Mutating a nanobody against an ATP-cone domain

The nanobody covered a patch of helices and neighbouring loop residues on an ATP-cone domain-containing protein from a Candidatus Saccharibacteria bacterium. All structures and outcomes here were computed, and none was measured in a laboratory.

Target sequence: MNEPHVLKRKTGQPEKFDALKLHSSIVAACLAVRAHDGEAHITAERVCRHVLDWLTTKSEVTSADIRRIAATHLSNYHSEAGYMYEHHSLMV

Starting nanobody: DVQLVESGGGLVQPGGSLRLSCAASESIAGIPALAWYRQGPGEQRELVAVIFGESYTYYADSVKGRFTISRDNAKNMVYLLMSNLRPEDTAVYYCNRDPDGPWGQGTQVTVSS

The predicted pose of the binder on its target:
Amino acid sequence: MNEPHVLKRKTGQPEKFDALKLHSSIVAACLAVRAHDGEAHITAERVCRHVLDWLTTKSEVTSADIRRIAATHLSNYHSEAGYMYEHHSLMV
Amino acid sequence: DVQLVESGGGLVQPGGSLRLSCAASESIAGIPALAWYRQGPGEQRELVAVIFGESYTYYADSVKGRFTISRDNAKNMVYLLMSNLRPEDTAVYYCNRDPDGPWGQGTQVTVSS
Repeated sequence: MNEPHVLKRKTGQPEKFDALKLHSSIVAACLAVRAHDGEAHITAERVCRHVLDWLTTKSEVTSADIRRIAATHLSNYHSEAGYMYEHHSLMV
Repeated sequence: DVQLVESGGGLVQPGGSLRLSCAASESIAGIPALAWYRQGPGEQRELVAVIFGESYTYYADSVKGRFTISRDNAKNMVYLLMSNLRPEDTAVYYCNRDPDGPWGQGTQVTVSS
């Protein structure tokens, strides 16, 4: 199966999906809510796995879709981190 | 800061195999994700493979089934085993832990008859 087509939320323009960038953004959200470094990295790996599995069923998504699914799974591990991750795009 | 140095590139015929190596200056045991990227002539750098933790891997569709990323924490090495190489795999390959950089020199892989 080809990689999903990812569209930027604001412009609708295509962008390449980068699994390492996704992982890094989740780590950052965990650290922002004071998770320990090791916990943040383990959590990010688990959330990335869920998002990657979800993506195998999709042909086209937006970056907002990816963030929403990631936030949902992150909330199962750290509700505050999940909230922060989901809502950072509204502020920055 | 951990330095990552790529090696093992070269000229190889289509259908051939090559193993790229990435030597780290410090222990990689605590690094949660390590990746290979590549940049072909006139192209943007693209993700090829990631290893998360010890064993969970992700591959770009263009290389899935042909490339294998691995890590050896005891040797502080990351590897990319490339098989069934195609001309479109020609690129400079980079090992990285941070997609915002810094980037190393890379190692050139050329697949040509």

The patch had a nonpolar middle (Phe17, Ala19, Leu20, Leu52), bordered by His23, His41 and charged residues including Glu3, Asp18, Lys21, Glu45 and Arg49. Numbering runs sequentially along each chain and follows no antibody scheme. All mutations were in the nanobody, and each mutant was compared with the parent sequence, the best design up to that point.

1. Pro32→Leu replaced a CDR1 proline that rested against the target's His23 and His41. Predicted affinity fell sharply, and the mutant could not be placed reliably on the target. Proline's compact ring restrains the backbone and may have held the loop in shape against these histidines.

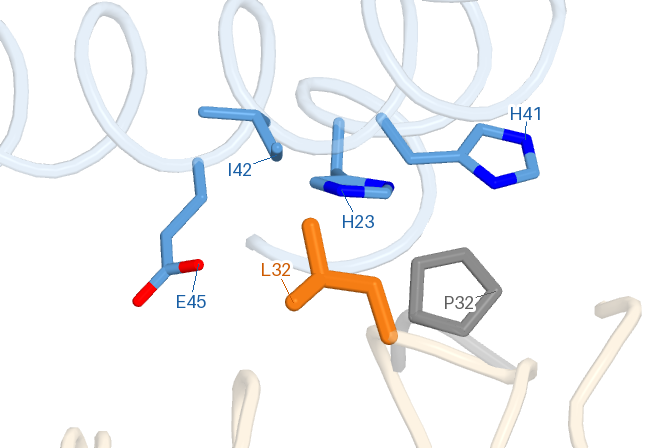
Pro32→Leu overlaid on the parent's pose near target His23 and His41, with the old side chain gray, the new one orange and target residues blue. Here and below, any dashes link polar atoms that lie close in one sampled model; a bond that most other predictions lack is treated as absent in the text.

2. Asp98→Leu altered a CDR3 residue that only grazed the target's Leu20. The mutant ranked worse, with an uncertain binding position. So faint a contact did not explain the loss, although the aspartate may have supported its own loop.

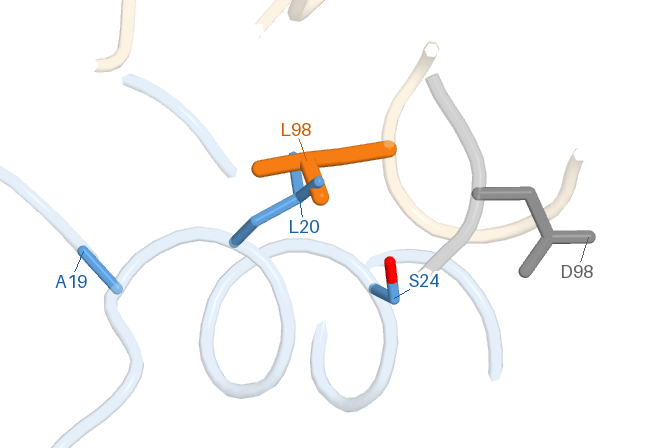
Asp98→Leu overlaid on the parent's pose near target Ala19, Leu20 and Ser24.

3. Tyr58→Ala removed a CDR2 ring that hydrogen-bonded to the target's Glu3 and lay against its Phe17, Ala19 and Leu52. This was predicted to weaken binding, and no dependable complex emerged. A methyl group probably left the nonpolar surface uncovered.

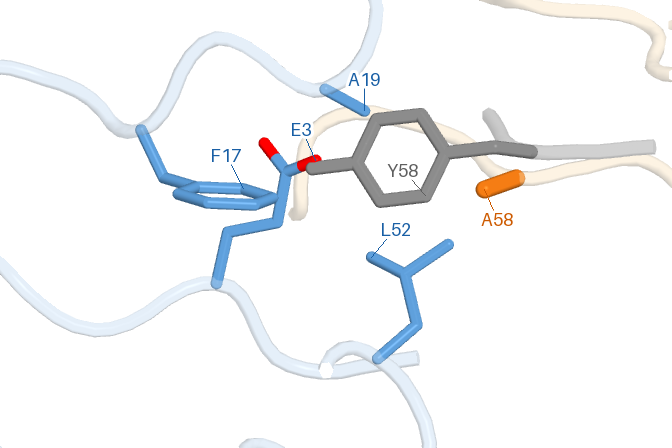
Tyr58→Ala with target Glu3, Phe17, Ala19 and Leu52.

4. Phe52→Leu/Tyr56→Arg/Tyr58→Phe changed the aromatic side chains of CDR2. Phe52 had touched the target's Ala19, His23 and Glu45, Tyr56 its Arg49 and Leu52, and Tyr58 the patch just described. The mutant ranked far worse and had no reliable pose. Arginine beside the target's Arg49 may have been repelled, but no mutation could be blamed individually.

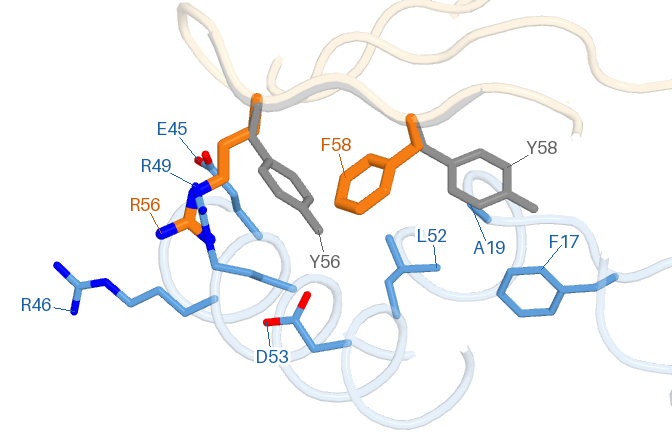
Tyr56→Arg and Tyr58→Phe overlaid on the parent's pose near target Phe17, Ala19, Arg49 and Leu52.

5. Ala33→Ser added a hydroxyl to a CDR1 residue that sat against the target's His23. A much weaker binder was expected, and its placement was unresolved. The site may have been too tight or too shielded from water for a polar group.

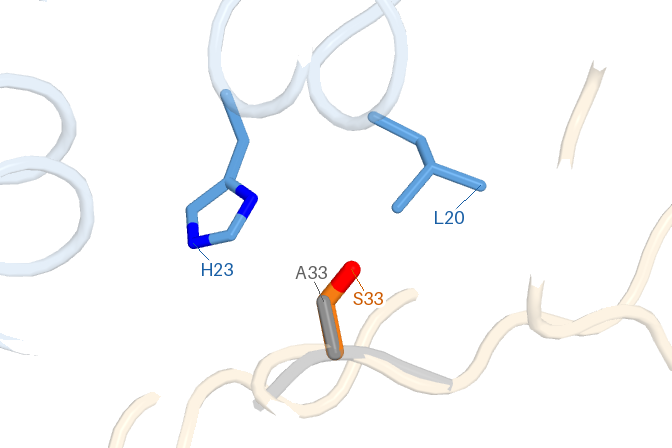
Ala33→Ser overlaid on the parent's pose near target Leu20 and His23.

6. Gly53→His/Tyr58→His paired the replacement of a CDR2 glycine that brushed the target's Glu45 with that of the tyrosine bonded to its Glu3. Predicted affinity fell, and the model gave no trustworthy complex. Either the added bulk at 53 or the smaller ring at 58 could have been responsible.

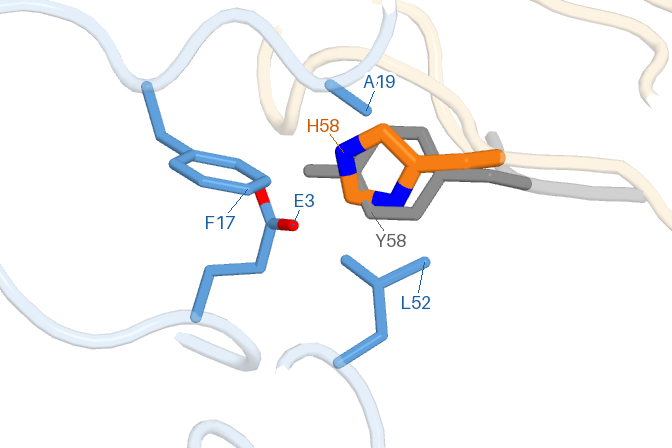
Tyr58→His with target Glu3, Phe17, Ala19 and Leu52.

7. Tyr56→Phe took the hydroxyl off the ring lying on the target's Arg49 and Leu52. The mutant ranked better and became the parent sequence. Phe56 kept those contacts and also reached the target's Glu45, suggesting that nonpolar packing mattered here more than a hydroxyl. At the target's N-terminus, nanobody Lys64 gained a hydrogen bond to the Met1 backbone, while Tyr58 lost its bond to Glu3 and Asp61 its bond to the Asn2 backbone.

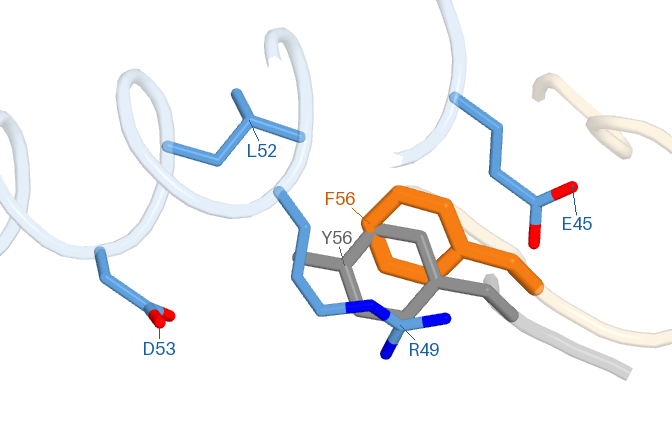
Tyr56→Phe with target Glu45, Arg49 and Leu52.

8. Ala33→Gly/Phe52→Ile/Phe56→Tyr trimmed two residues touching the target's His23 and restored the hydroxyl near its Arg49. Predicted affinity dropped steeply, leaving no credible pose. The return to tyrosine undid a favourable mutation, and the smaller side chains may have left a gap over His23, but their effects could not be separated.

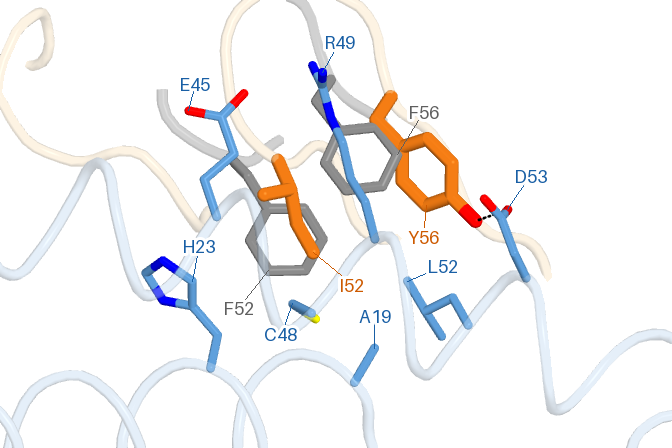
Phe56→Tyr and Phe52→Ile with target His23, Glu45, Arg49 and Leu52.

9. Ala33→Ser/Pro99→Asp changed the alanine on the target's His23 and the CDR3 proline on its Leu20 and Lys21. The pair was predicted to weaken binding greatly, and the pose was indeterminate. Serine alone had already been costly, so this revealed little about aspartate at 99.

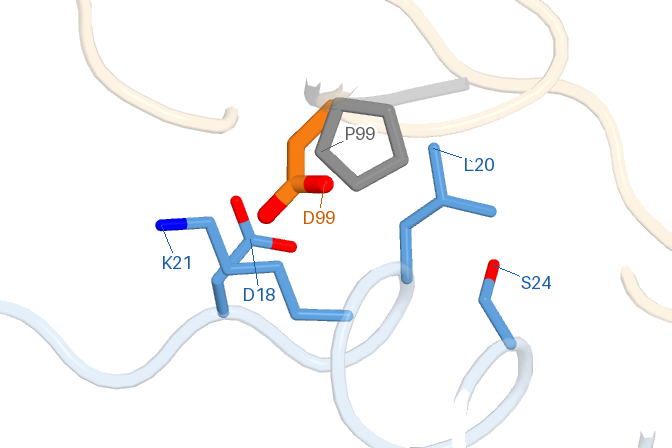
Pro99→Asp overlaid on the parent's pose near target Asp18, Leu20 and Lys21.

10. Ala33→Gly, by itself, removed the methyl group facing the target's His23. The mutant ranked far worse and lacked a reliable pose. With serine also disfavoured, the position seemed to need alanine's exact size and nonpolar character. This mutation may have been enough to account for mutant 8.

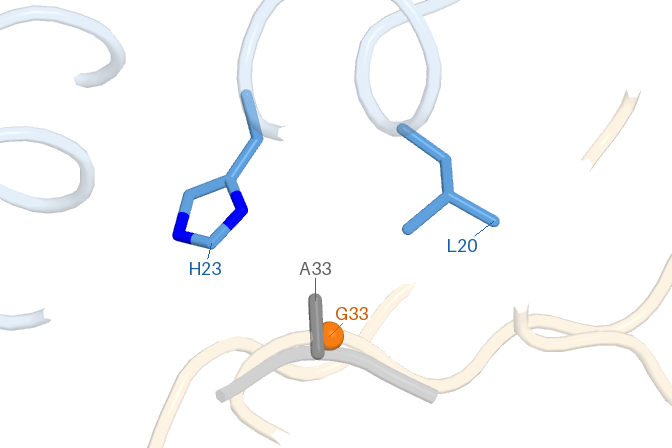
Ala33→Gly with target Leu20 and His23.

11. Pro32→Phe put an aromatic ring where proline had met the target's His23 and His41. This was expected to be a far weaker binder, and it could not be positioned with confidence. Like leucine, phenylalanine added bulk and freed the backbone, either of which could have spoiled the fit.

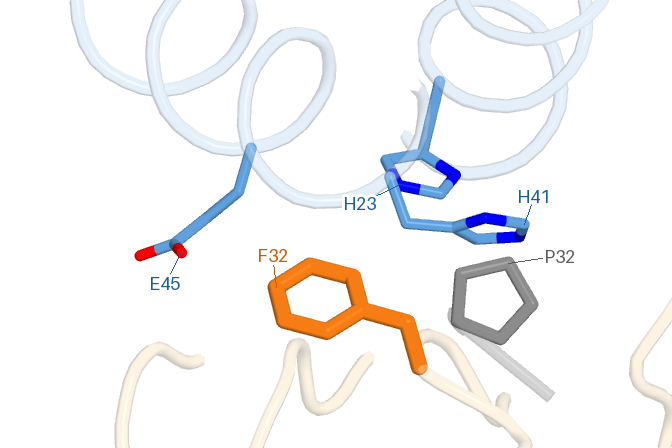
Pro32→Phe with target His23, His41 and Glu45.

12. Tyr58→Thr shortened a side chain that now covered the target's Met1, Phe17, Ala19 and Leu52. Predicted affinity fell. Threonine retained only Leu52, while nanobody Leu47 lost contact with the target's Ala19 and the Lys64 hydrogen bond disappeared. As with alanine, a short side chain apparently could not span the patch.

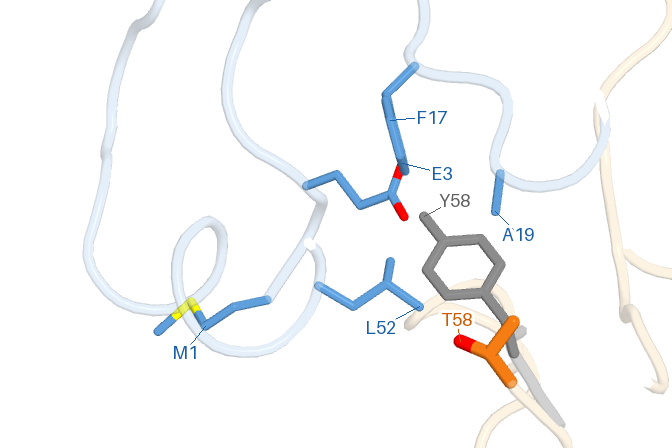
Tyr58→Thr with target Met1, Phe17, Ala19 and Leu52.

13. Gly53→Tyr enlarged the residue that skimmed the target's Glu45. The mutant ranked worse. The backbones of nanobody Tyr53 and Glu54 both hydrogen-bonded to Glu45, but the two glutamates came close together. Ala33 also left the target's His23, Phe52 left its Ala19, and the Lys64 bond was lost. Charge repulsion and poorer packing probably outweighed the new bonds.

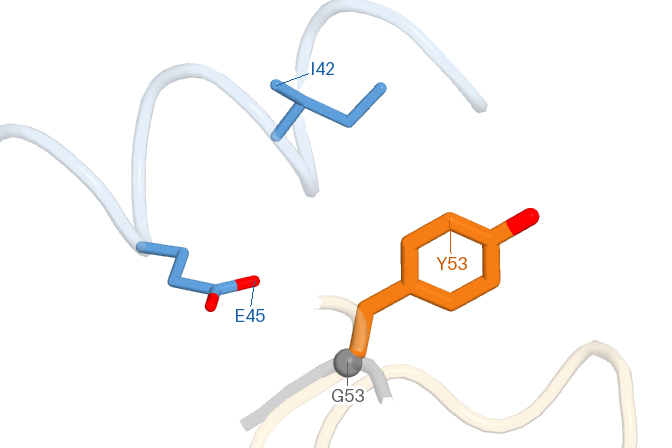
Gly53→Tyr with target Ile42 and Glu45.

14. Ala33→Val/Tyr58→Lys placed a branched side chain at the contact with the target's His23 and a charged one where tyrosine had covered its Phe17, Ala19 and Leu52. Predicted affinity fell a long way, with no dependable pose. Crowding at 33 and loss of the ring at 58 were both plausible causes.

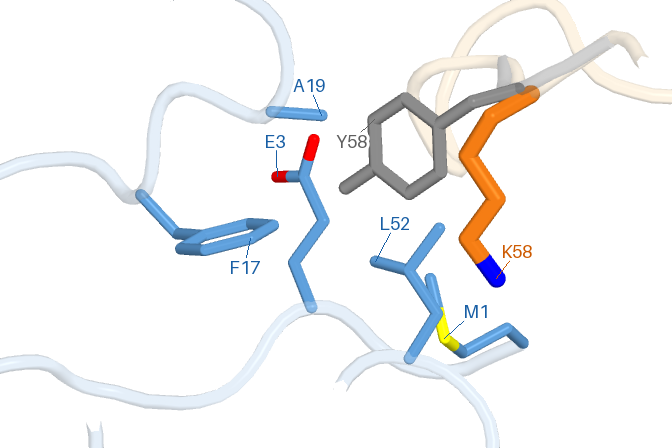
Tyr58→Lys overlaid on the parent's pose near target Glu3, Phe17, Ala19 and Leu52.

15. Tyr58→His/Asn96→Met replaced the same tyrosine along with a CDR3 asparagine at the fringe of the target's Leu20. The pair was predicted to strengthen binding and was carried into the parent sequence. His58 hydrogen-bonded to the target's Glu3 and packed against Glu3, Ala19 and Leu52, whereas Met96 made no lasting target contact. Nanobody Pro99 reached the target's Ser24, though Ala33 slipped from His23 and Val50 from Leu20. Histidine may have suited a patch with both polar and nonpolar groups, but neither mutation was tested alone. The contrast with mutant 6 could have reflected Gly53→His there, or Met96 and Phe56 here.

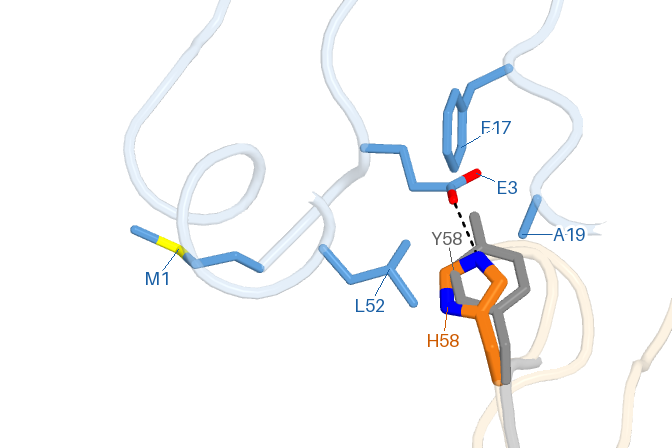
Tyr58→His with target Glu3, Phe17, Ala19 and Leu52.

16. Phe52→Ile/Phe56→Leu/Asp100→Asn exchanged the ring on the target's Ala19, His23 and Glu45, the ring on its Glu45, Arg49 and Leu52, and a CDR3 aspartate without a stable target contact. Predicted affinity rose, and this became the parent sequence. Ile52 touched the target's His23, Glu45 and Cys48, Leu56 touched its Cys48, Arg49 and Leu52, and Asn100 still had no persistent contact. Nanobody Ala33 returned to His23, and Ala35 and Val50 settled on the target's Leu20, although Leu47 left Ala19 and His58 lost its bond to Glu3. The smaller aliphatic side chains may have let the surfaces sit closer, but the gain belonged to the set. Unlike mutant 8, which also carried Ile52, this one kept Ala33.

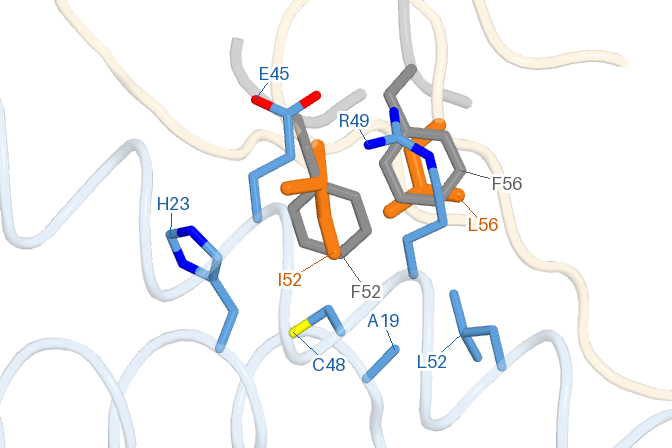
Phe52→Ile and Phe56→Leu with target His23, Glu45, Cys48, Arg49 and Leu52.

17. Ile52→Gly deleted the side chain lying against the target's His23, Glu45 and Cys48. The mutant ranked far worse, and no reliable complex was obtained. Glycine probably left a cavity and loosened CDR2.

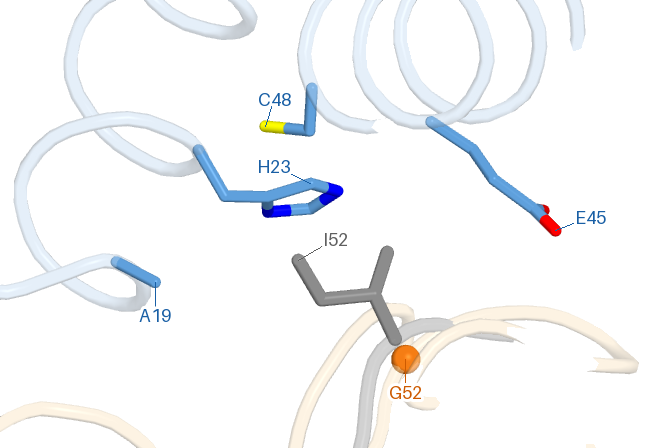
Ile52→Gly overlaid on the parent's pose near target His23, Glu45 and Cys48.

Mutant 16 was the best design overall. It carried Phe52→Ile/Tyr56→Leu/Tyr58→His/Asn96→Met/Asp100→Asn relative to the start, ranked far better, and had a confidently predicted interface.

Final nanobody: DVQLVESGGGLVQPGGSLRLSCAASESIAGIPALAWYRQGPGEQRELVAVIIGESLTHYADSVKGRFTISRDNAKNMVYLLMSNLRPEDTAVYYCMRDPNGPWGQGTQVTVSS

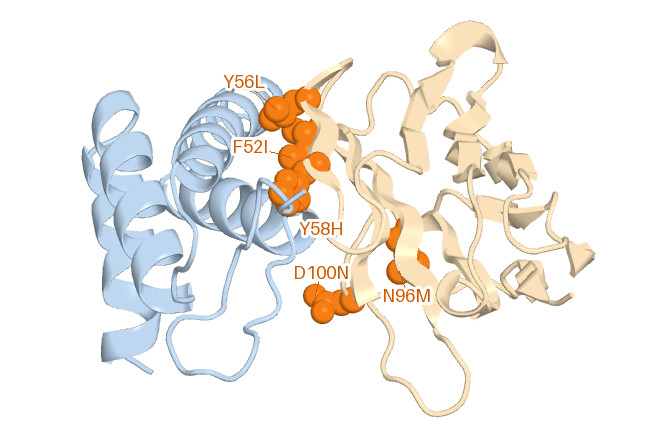
The final complex, with the target pale blue, the nanobody pale orange and side chains that differ from the start as orange spheres.

Against this target, the predictions favoured close, largely nonpolar packing. The target's His23 and His41 were best met by Pro32, with Ala33 beside His23. The helical surface around the target's Cys48 called for substantial hydrophobic side chains at nanobody positions 52 and 56, with isoleucine and leucine the best pair seen. A ring at 58, tyrosine or histidine, covered the target's Phe17, Ala19 and Leu52, and gains did not depend on a hydrogen bond to Glu3. Nanobody Ala35, Tyr37, Val50 and Pro99 surrounded the target's Leu20, and Tyr37 hydrogen-bonded to its Asp18, though none of these was tested alone. The predictions argued against replacing Pro32 or Ala33, putting glycine at 52 or a short side chain at 58, adding bulk at 53 beside the target's Glu45, and exchanging Asp98 for leucine.